Q: The target is a DUF3562 domain-containing protein from Rhizobiaceae, possibly just one domain of it, and the binder is a nanobody.

Target sequence: MPLEIDMTSDSFDKMVRFLVDDQAVSNDDIRAAIDELDEDLLTARYRSAPVPFERFRLRKVLRAVALERGVGCQSSNSG

Starting design: QVQLQESGGGLVQPGGSLRLSCAASGRPLSVFAMGWFRQAPGKGREFVASISGGGGSTDYTDSVKGRFTISRDNAKNTMYLQMNNLKPEDTATYYCARGLTYSRSTALVDYDHWGQGTQVTVSS

Modelled complex:
Amino acid sequence: MPLEIDMTSDSFDKMVRFLVDDQAVSNDDIRAAIDELDEDLLTARYRSAPVPFERFRLRKVLRAVALERGVGCQSSNSG
Amino acid sequence: QVQLQESGGGLVQPGGSLRLSCAASGRPLSVFAMGWFRQAPGKGREFVASISGGGGSTDYTDSVKGRFTISRDNAKNTMYLQMNNLKPEDTATYYCARGLTYSRSTALVDYDHWGQGTQVTVSS
Repeated sequence: MPLEIDMTSDSFDKMVRFLVDDQAVSNDDIRAAIDELDEDLLTARYRSAPVPFERFRLRKVLRAVALERGVGCQSSNSG
Repeated sequence: QVQLQESGGGLVQPGGSLRLSCAASGRPLSVFAMGWFRQAPGKGREFVASISGGGGSTDYTDSVKGRFTISRDNAKNTMYLQMNNLKPEDTATYYCARGLTYSRSTALVDYDHWGQGTQVTVSS
């Protein structure tokens, strides 16, 4: 039995598409939000505090948005 | 860290208008849902309006529908509440809040960063 009702592929895709297409949400904003969510998760682990499920979901959505937009792509110097 | 700062409150006559602003410093707002809540003396903090991350959808408590408009300018890292046709029952301290996620919500528990509040007084 699924434990997550809101994690259908259609719901996830709509969330990702909404953010990918919003030109007022900059790539820098996406990076900063991911960094903040990573900090929140680390802080919650340190304090043994619960993290709202929606923070985990947002992090997954933002990482998918970043991938689709090519955010964080950096050339490697192959030596 | 993110800090939210409200402005634009004041004393206004019934039927008047005010525009509240909520500016963020330190962290961007654009990914996160935002909300306006209000608290009258002797009452709990109650939902007024919310807007999704990016700004694509909005919600309002029934008593302000048609009179208040929430909006955001993500490039300026600022959210707004345009309040028209103000009534004495709108008198309260108004708080802006940033949501835990991009999804708008009417519930206090879904917001984790709050401003200090700005007073709106509608006096007949």

How does the binder sit?

A: All structures and outcomes here are model predictions, and none has been tested experimentally. Numbering runs sequentially along each chain, without an antibody scheme.

The binder meets a largely helical surface. In CDR1, V31 and F32 pack on the target's A33 and L58, S30 hydrogen-bonds to target D29, and R27 forms a salt bridge with target E39. In CDR3, R98 pairs with target E36 and D112 with target R55, while L100 rests on target P52 and R55, and Y102 on target M15. CDR2 makes little contact.

Q: What does G54A+Y102F do?

A: Computed binding goes down. In CDR2, the new alanine packs on target F18 and L19. In CDR3, phenylalanine keeps target M15 and adds L58, but binder V31 loses target A33. The added nonpolar contact brings no net benefit, and neither replacement can be blamed alone.

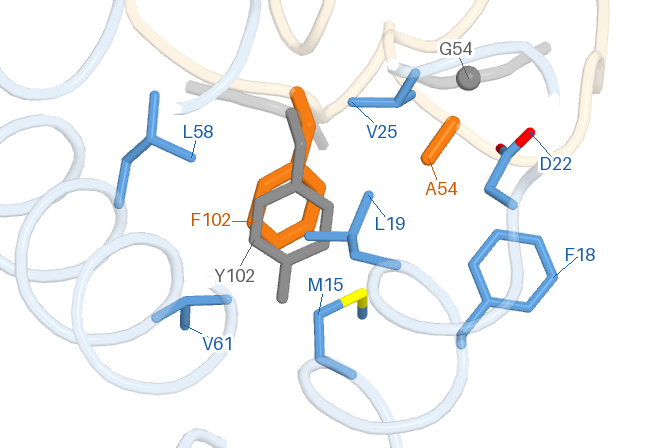
G54A+Y102F near target M15, F18, L19 and L58, with old side chains in gray, new ones in orange and target residues in blue. The close-ups each come from a single predicted structure, whose polar contacts are dashed; the discussion ignores those that don't recur across predictions.

Q: And R98H+L100G, both in CDR3?

A: Predicted affinity is far lower, and the model cannot place the binder with confidence. Histidine is shorter than arginine and mostly neutral, so it probably cannot sustain the salt bridge to target E36. Glycine removes the side chain that covered target P52 and R55. Either loss could matter.

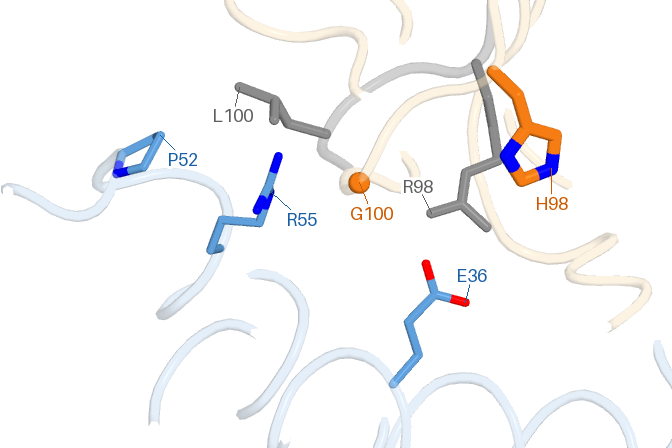
R98H+L100G with target E36, P52 and R55.

Q: What about D112N?

A: It underperforms in silico. Asparagine has nearly the shape of aspartate but no charge, and the salt bridge from this CDR3 position to target R55 fades to a marginal contact. That probably explains the drop, though binder S30 also leaves target V25.

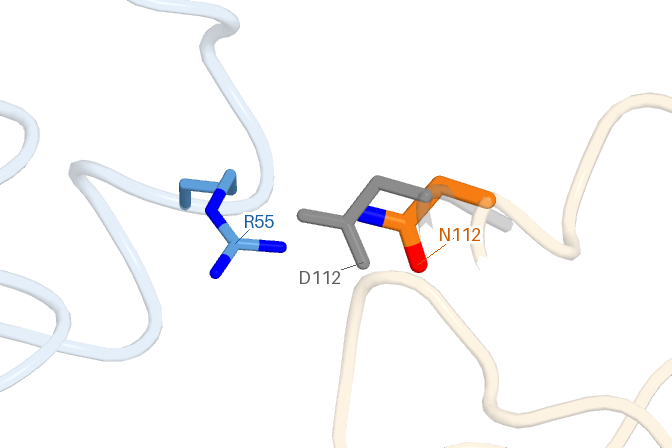
D112N beside target R55.

Q: How does S52T fare?

A: Computed binding is essentially unchanged, and the starting design remains the reference. This CDR2 serine only grazes target F18, and threonine finds no lasting contact, so little seems to be at stake here.

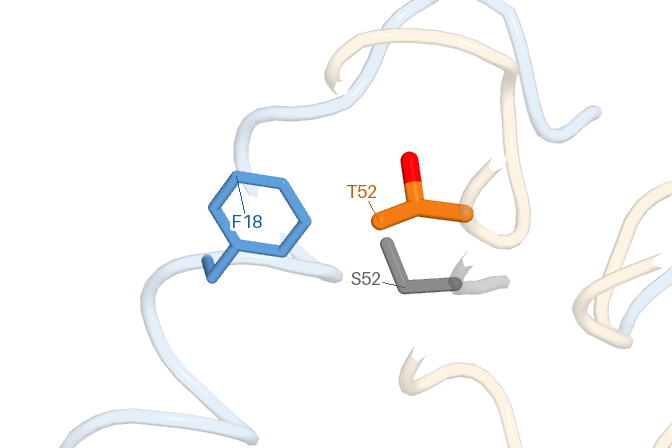
S52T near target F18.

Q: What happens with G55R+D112N?

A: Predicted affinity is higher, and this becomes the reference. The pose shifts, and CDR2 position 55, previously without a stable contact, engages the target's loop residue D22 through a salt bridge, packing and a backbone hydrogen bond. N112 again gives up the bridge to target R55. Since D112N alone is unfavorable, the gain most likely comes from the new arginine.

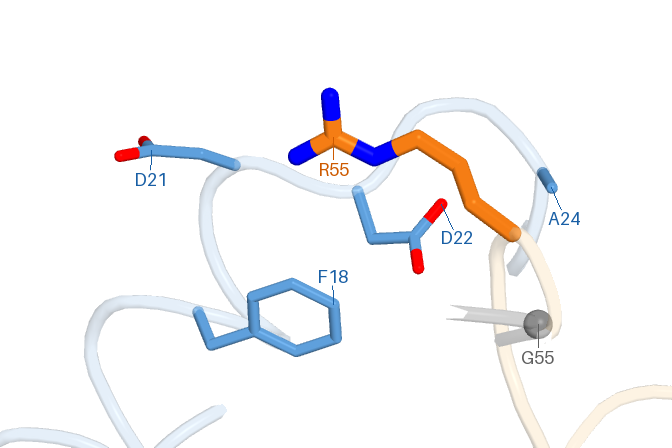
G55R with target F18, D21, D22 and A24.

Q: And T101G+N112I in CDR3?

A: It outperforms the reference in silico and takes its place. Both binder positions stay at the fringe, 101 near target E54 and L58 and 112 near target R55, but neighboring L100 gains packing on target P52. Glycine may let the loop settle more closely, although this pair alone cannot show which replacement helps.

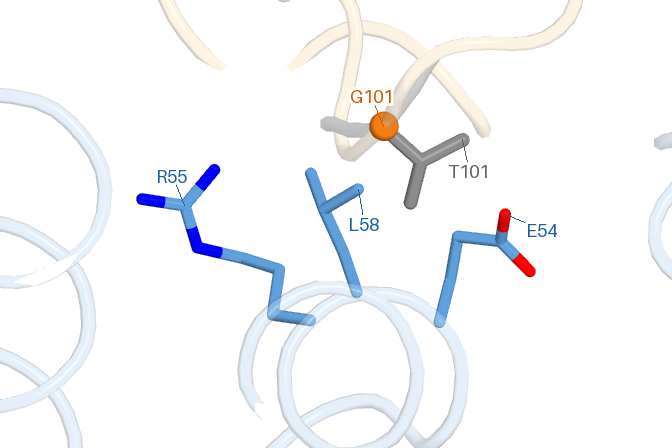
T101G with target E54, R55 and L58.

Q: What comes of S30G+Y102E?

A: Computed binding goes down sharply. Glycine in CDR1 loses the hydrogen bond to target D29. In this reference, binder Y102 lies across target M15, F18 and L19; glutamate keeps M15, reaches L58 and forms a salt bridge with target R57. That bridge apparently cannot make up for losing both a hydrogen bond and an aromatic ring on a nonpolar patch.

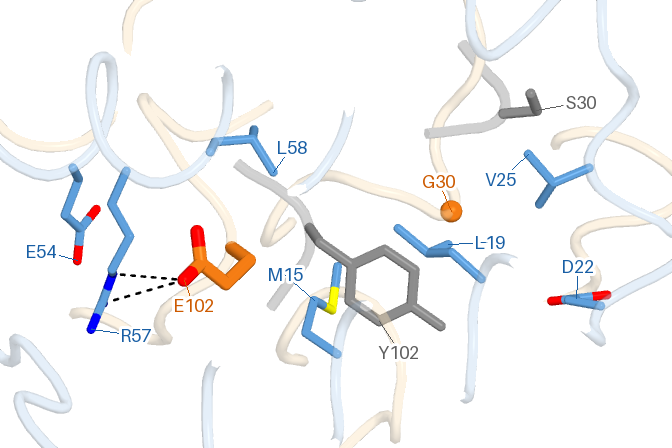
S30G+Y102E with target residues including M15, L19, R57 and L58.

Q: How about P28T+R55S+S57P?

A: Predicted affinity is higher, so all three are carried into the new reference. In CDR1, position 28 moves from target D29 and A32 to A33, and binder S30, V31 and F32 gain packing on target D29, V25 and E36, respectively. In CDR2, the arginine at 55 only skims target D22 in the outgoing reference, whereas serine hydrogen-bonds to it through both side chain and backbone. Binder P57 has no stable target contact. Both loops appear better seated, but the credit cannot be divided.

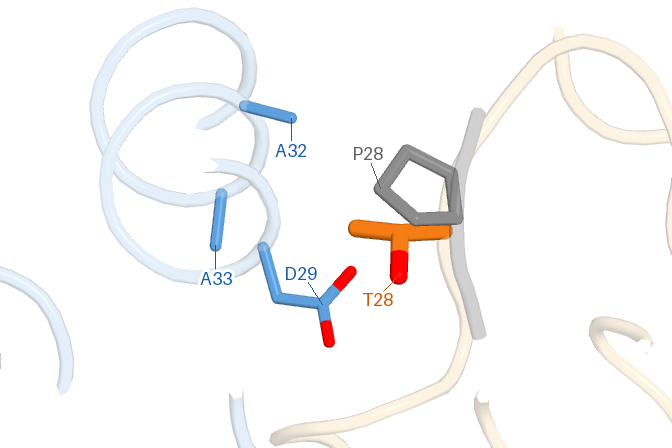
P28T with target D29, A32 and A33.

Q: What does I112N do?

A: Predicted affinity is about the same, and I112 stays. Either side chain just brushes target R55, and an added salt bridge from binder R27 to target D40 brings no evident benefit. This suggests that T101G supplied the earlier gain from T101G+N112I, though the background has since changed.

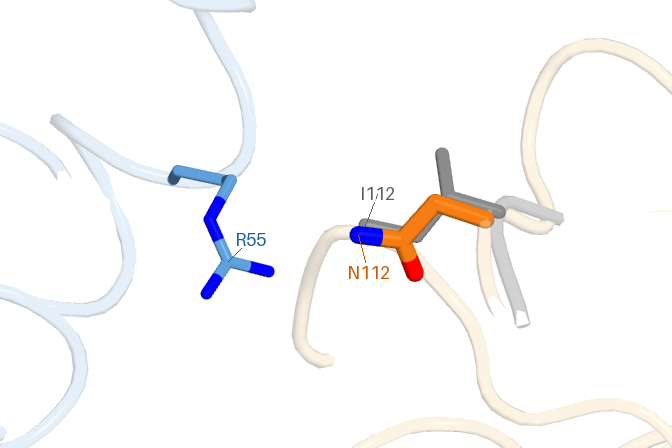
I112N beside target R55.

Q: And G54D+G99T?

A: It underperforms badly in silico. The CDR2 aspartate packs on target F18, while the CDR3 threonine has no lasting contact. The pose moves: binder L100 picks up target E36 and D40, but T28, V31 and F32 lose target A33, V25 and E36, respectively. An acid may sit poorly near target F18 and D22, or either loop may need its glycine's flexibility.

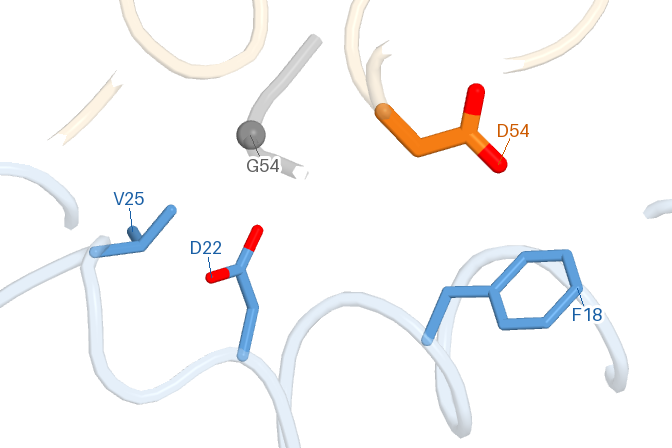
G54D with target F18, D22 and V25.

Q: What is the result of S30P+S55E?

A: Predicted affinity is much lower. Proline packs on target V25 but cannot donate serine's hydrogen bond to target D29. Glutamate loses the bonds to target D22, which plausibly repels it, and only grazes F18. With both polar anchors gone, the pose shifts and binder R27 stops packing on target E36.

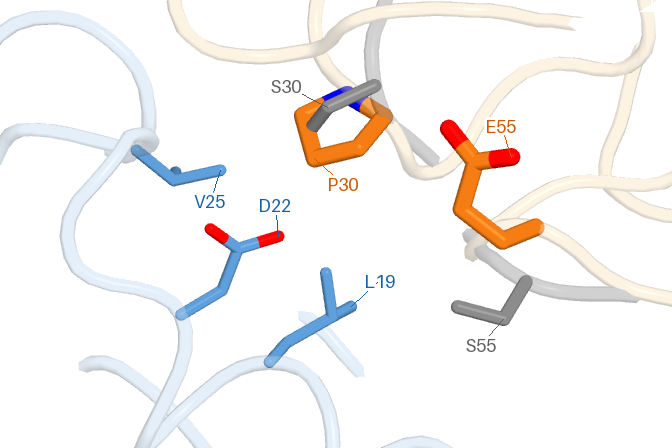
S30P+S55E with target L19, D22 and V25, the old binder laid onto the new pose.

Q: What about G56N+I112T?

A: Computed binding goes down steeply. Locally, little changes: CDR2 position 56 loses a faint touch on target F18, and 112 stays marginal to target R55. Yet the binder shifts, and its R27 trades target E36 and E39 for D28. Since 112 tolerates both isoleucine and asparagine, the lost glycine is the likelier cause, but the contacts do not establish that.

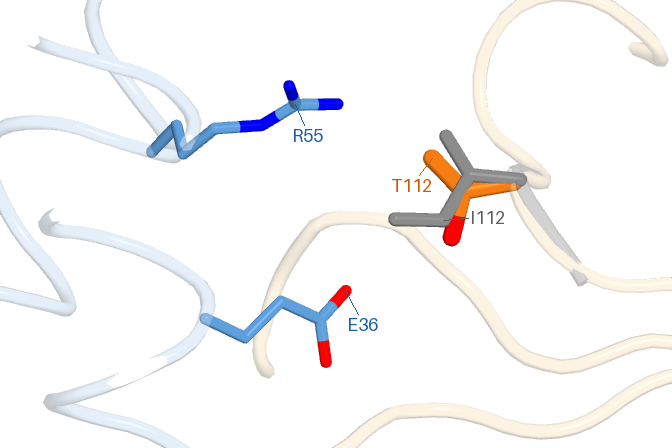
I112T with target E36 and R55, the old binder laid onto the new pose.

Q: And S55R+Y102R?

A: This design falls far below the reference in predicted affinity. Arginine at 55 regains its salt bridge to target D22, while arginine at 102 leaves target M15 and packs on F18 and L19. CDR1 contacts rearrange, with binder R27 exchanging target E36 and E39 for D29. Arginine at 55 appears helpful in an earlier design, so the charge on the nonpolar patch at 102 is the stronger suspect.

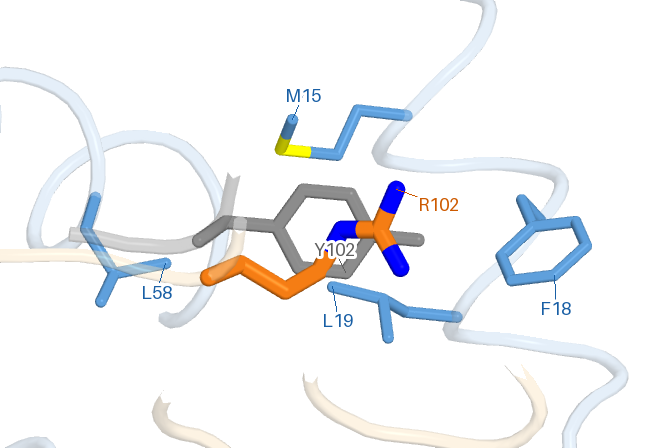
Y102R with target M15, F18, L19 and L58.

Q: How does G54Y+Y102W do?

A: It underperforms by a wide margin in silico, and no reliable pose emerges. In the reference, binder G54 lies close to target D22 and V25, and Y102 covers target M15 and L19. Larger rings may crowd these neighboring sites, but there are no new contacts to check that against.

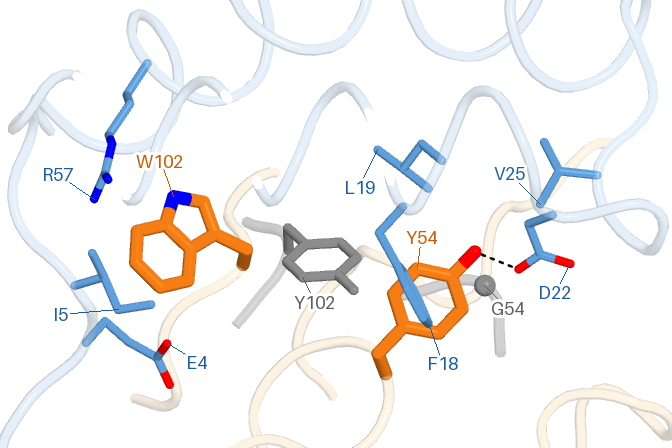
G54Y+Y102W with target residues including F18, L19, D22 and V25.

Q: What does L29I do in CDR1?

A: Computed binding goes up, making this the reference. Neither leucine nor isoleucine touches the target consistently, so the contacts do not explain the gain. The beta-branched side chain might support the loop's shape from within.

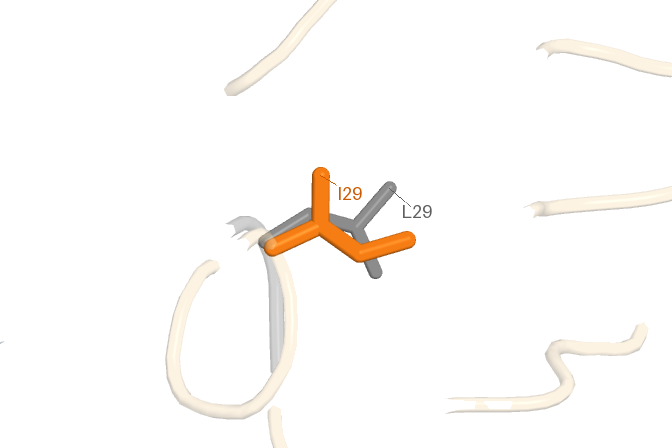
L29I, with no target residue close enough to be drawn.

Q: And R98K+I112W?

A: Predicted affinity is lower. Lysine keeps the salt bridge to target E36 and avoids arginine's close approach to the like-charged target R55, while tryptophan packs on target P52 and R55. Both look useful, but binder S30 loses its hydrogen bond to target D29, which may outweigh them.

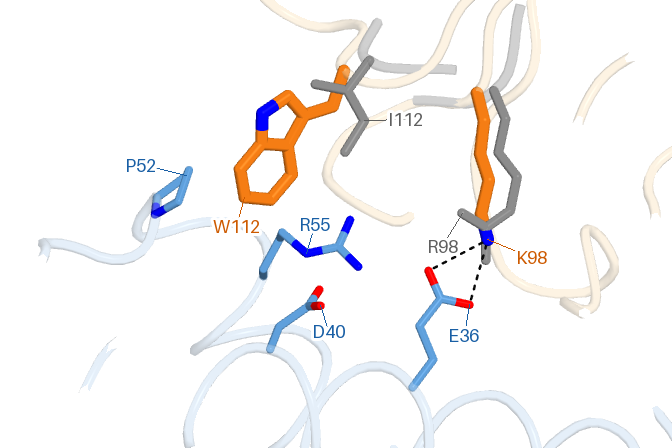
R98K+I112W with target E36, D40, P52 and R55.

Q: What follows from F32Y+S55P+G101Q?

A: Computed binding goes down a long way. Tyrosine keeps phenylalanine's packing on target A33, E36, L37 and L58, adding hydrogen bonds to E36 and the A33 backbone. Proline, however, replaces the hydrogen bonds to target D22 with packing alone, and framework N74 loses its bond to the backbone of target A24. Glutamine packs on target E54 but takes away glycine's flexibility. The loosened hold on the target's loop is a plausible cause, though no replacement is isolated.

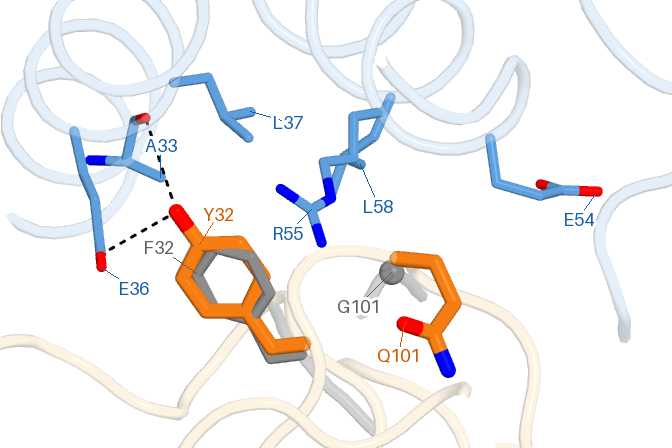
F32Y+G101Q with target A33, E36, L37, E54, R55 and L58.

Q: What about S30N+S55G?

A: It underperforms heavily in silico. Asparagine preserves the hydrogen bond and packing with target D29, while glycine keeps only the backbone bond to target D22. Binder T28 and F32 also lose target A33 and L37, respectively. The missing hydroxyl at 55 may be costly, or the larger residue at 30 may unsettle CDR1.

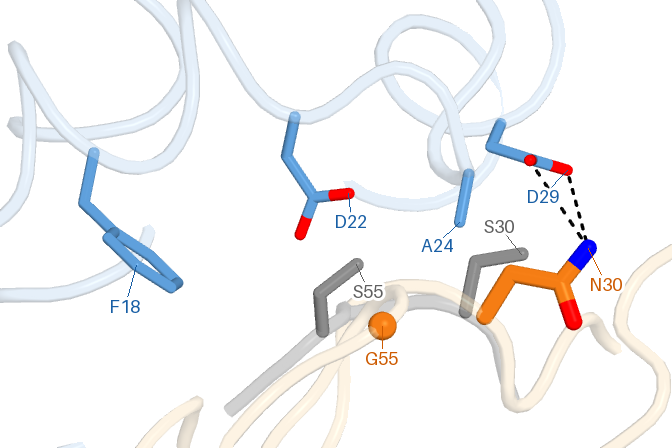
S30N+S55G with target F18, D22, A24 and D29.

Q: Which design is best overall?

A: The one made by L29I, which carries P28T+L29I+G55S+S57P+T101G+D112I relative to the start. Its predicted affinity is far higher than the starting design's, and its interface is modelled with confidence.

Final design: QVQLQESGGGLVQPGGSLRLSCAASGRTISVFAMGWFRQAPGKGREFVASISGGSGPTDYTDSVKGRFTISRDNAKNTMYLQMNNLKPEDTATYYCARGLGYSRSTALVDYIHWGQGTQVTVSS

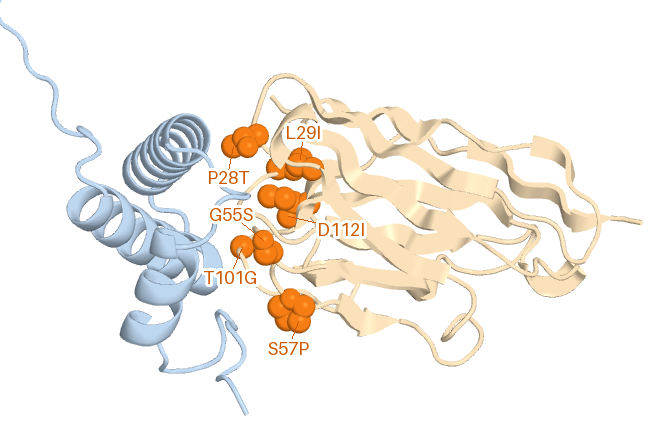
The final complex, with the target in pale blue, the binder in pale orange and side chains that differ from the start as orange spheres.

Q: What does this target want from a binder?

A: The predictions favor nonpolar packing bordered by partners for the target's acids. Binder F32 covers target A33, L37 and L58, V31 meets V25 and L62, L100 rests on P52 and R55, and an uncharged aromatic, Y102, lies on M15 and L19. Around them, binder arginines 27 and 98 pair with target E36, with R27 also reaching E39. Small hydrogen-bond donors, binder S30 and S55, hold target D29 and D22, and framework N74 bonds to the A24 backbone.

They also favor T28 and I29 in CDR1 and glycine at 101, while 112 accepts isoleucine or asparagine. They weigh against charge at 102, proline at 30 or 55, an acid facing target D22, and replacing the binder's glycines at 54, 56 and 99, although those warnings all come from combined replacements. Extra contacts alone do not reliably raise predicted affinity, particularly when existing anchors are lost.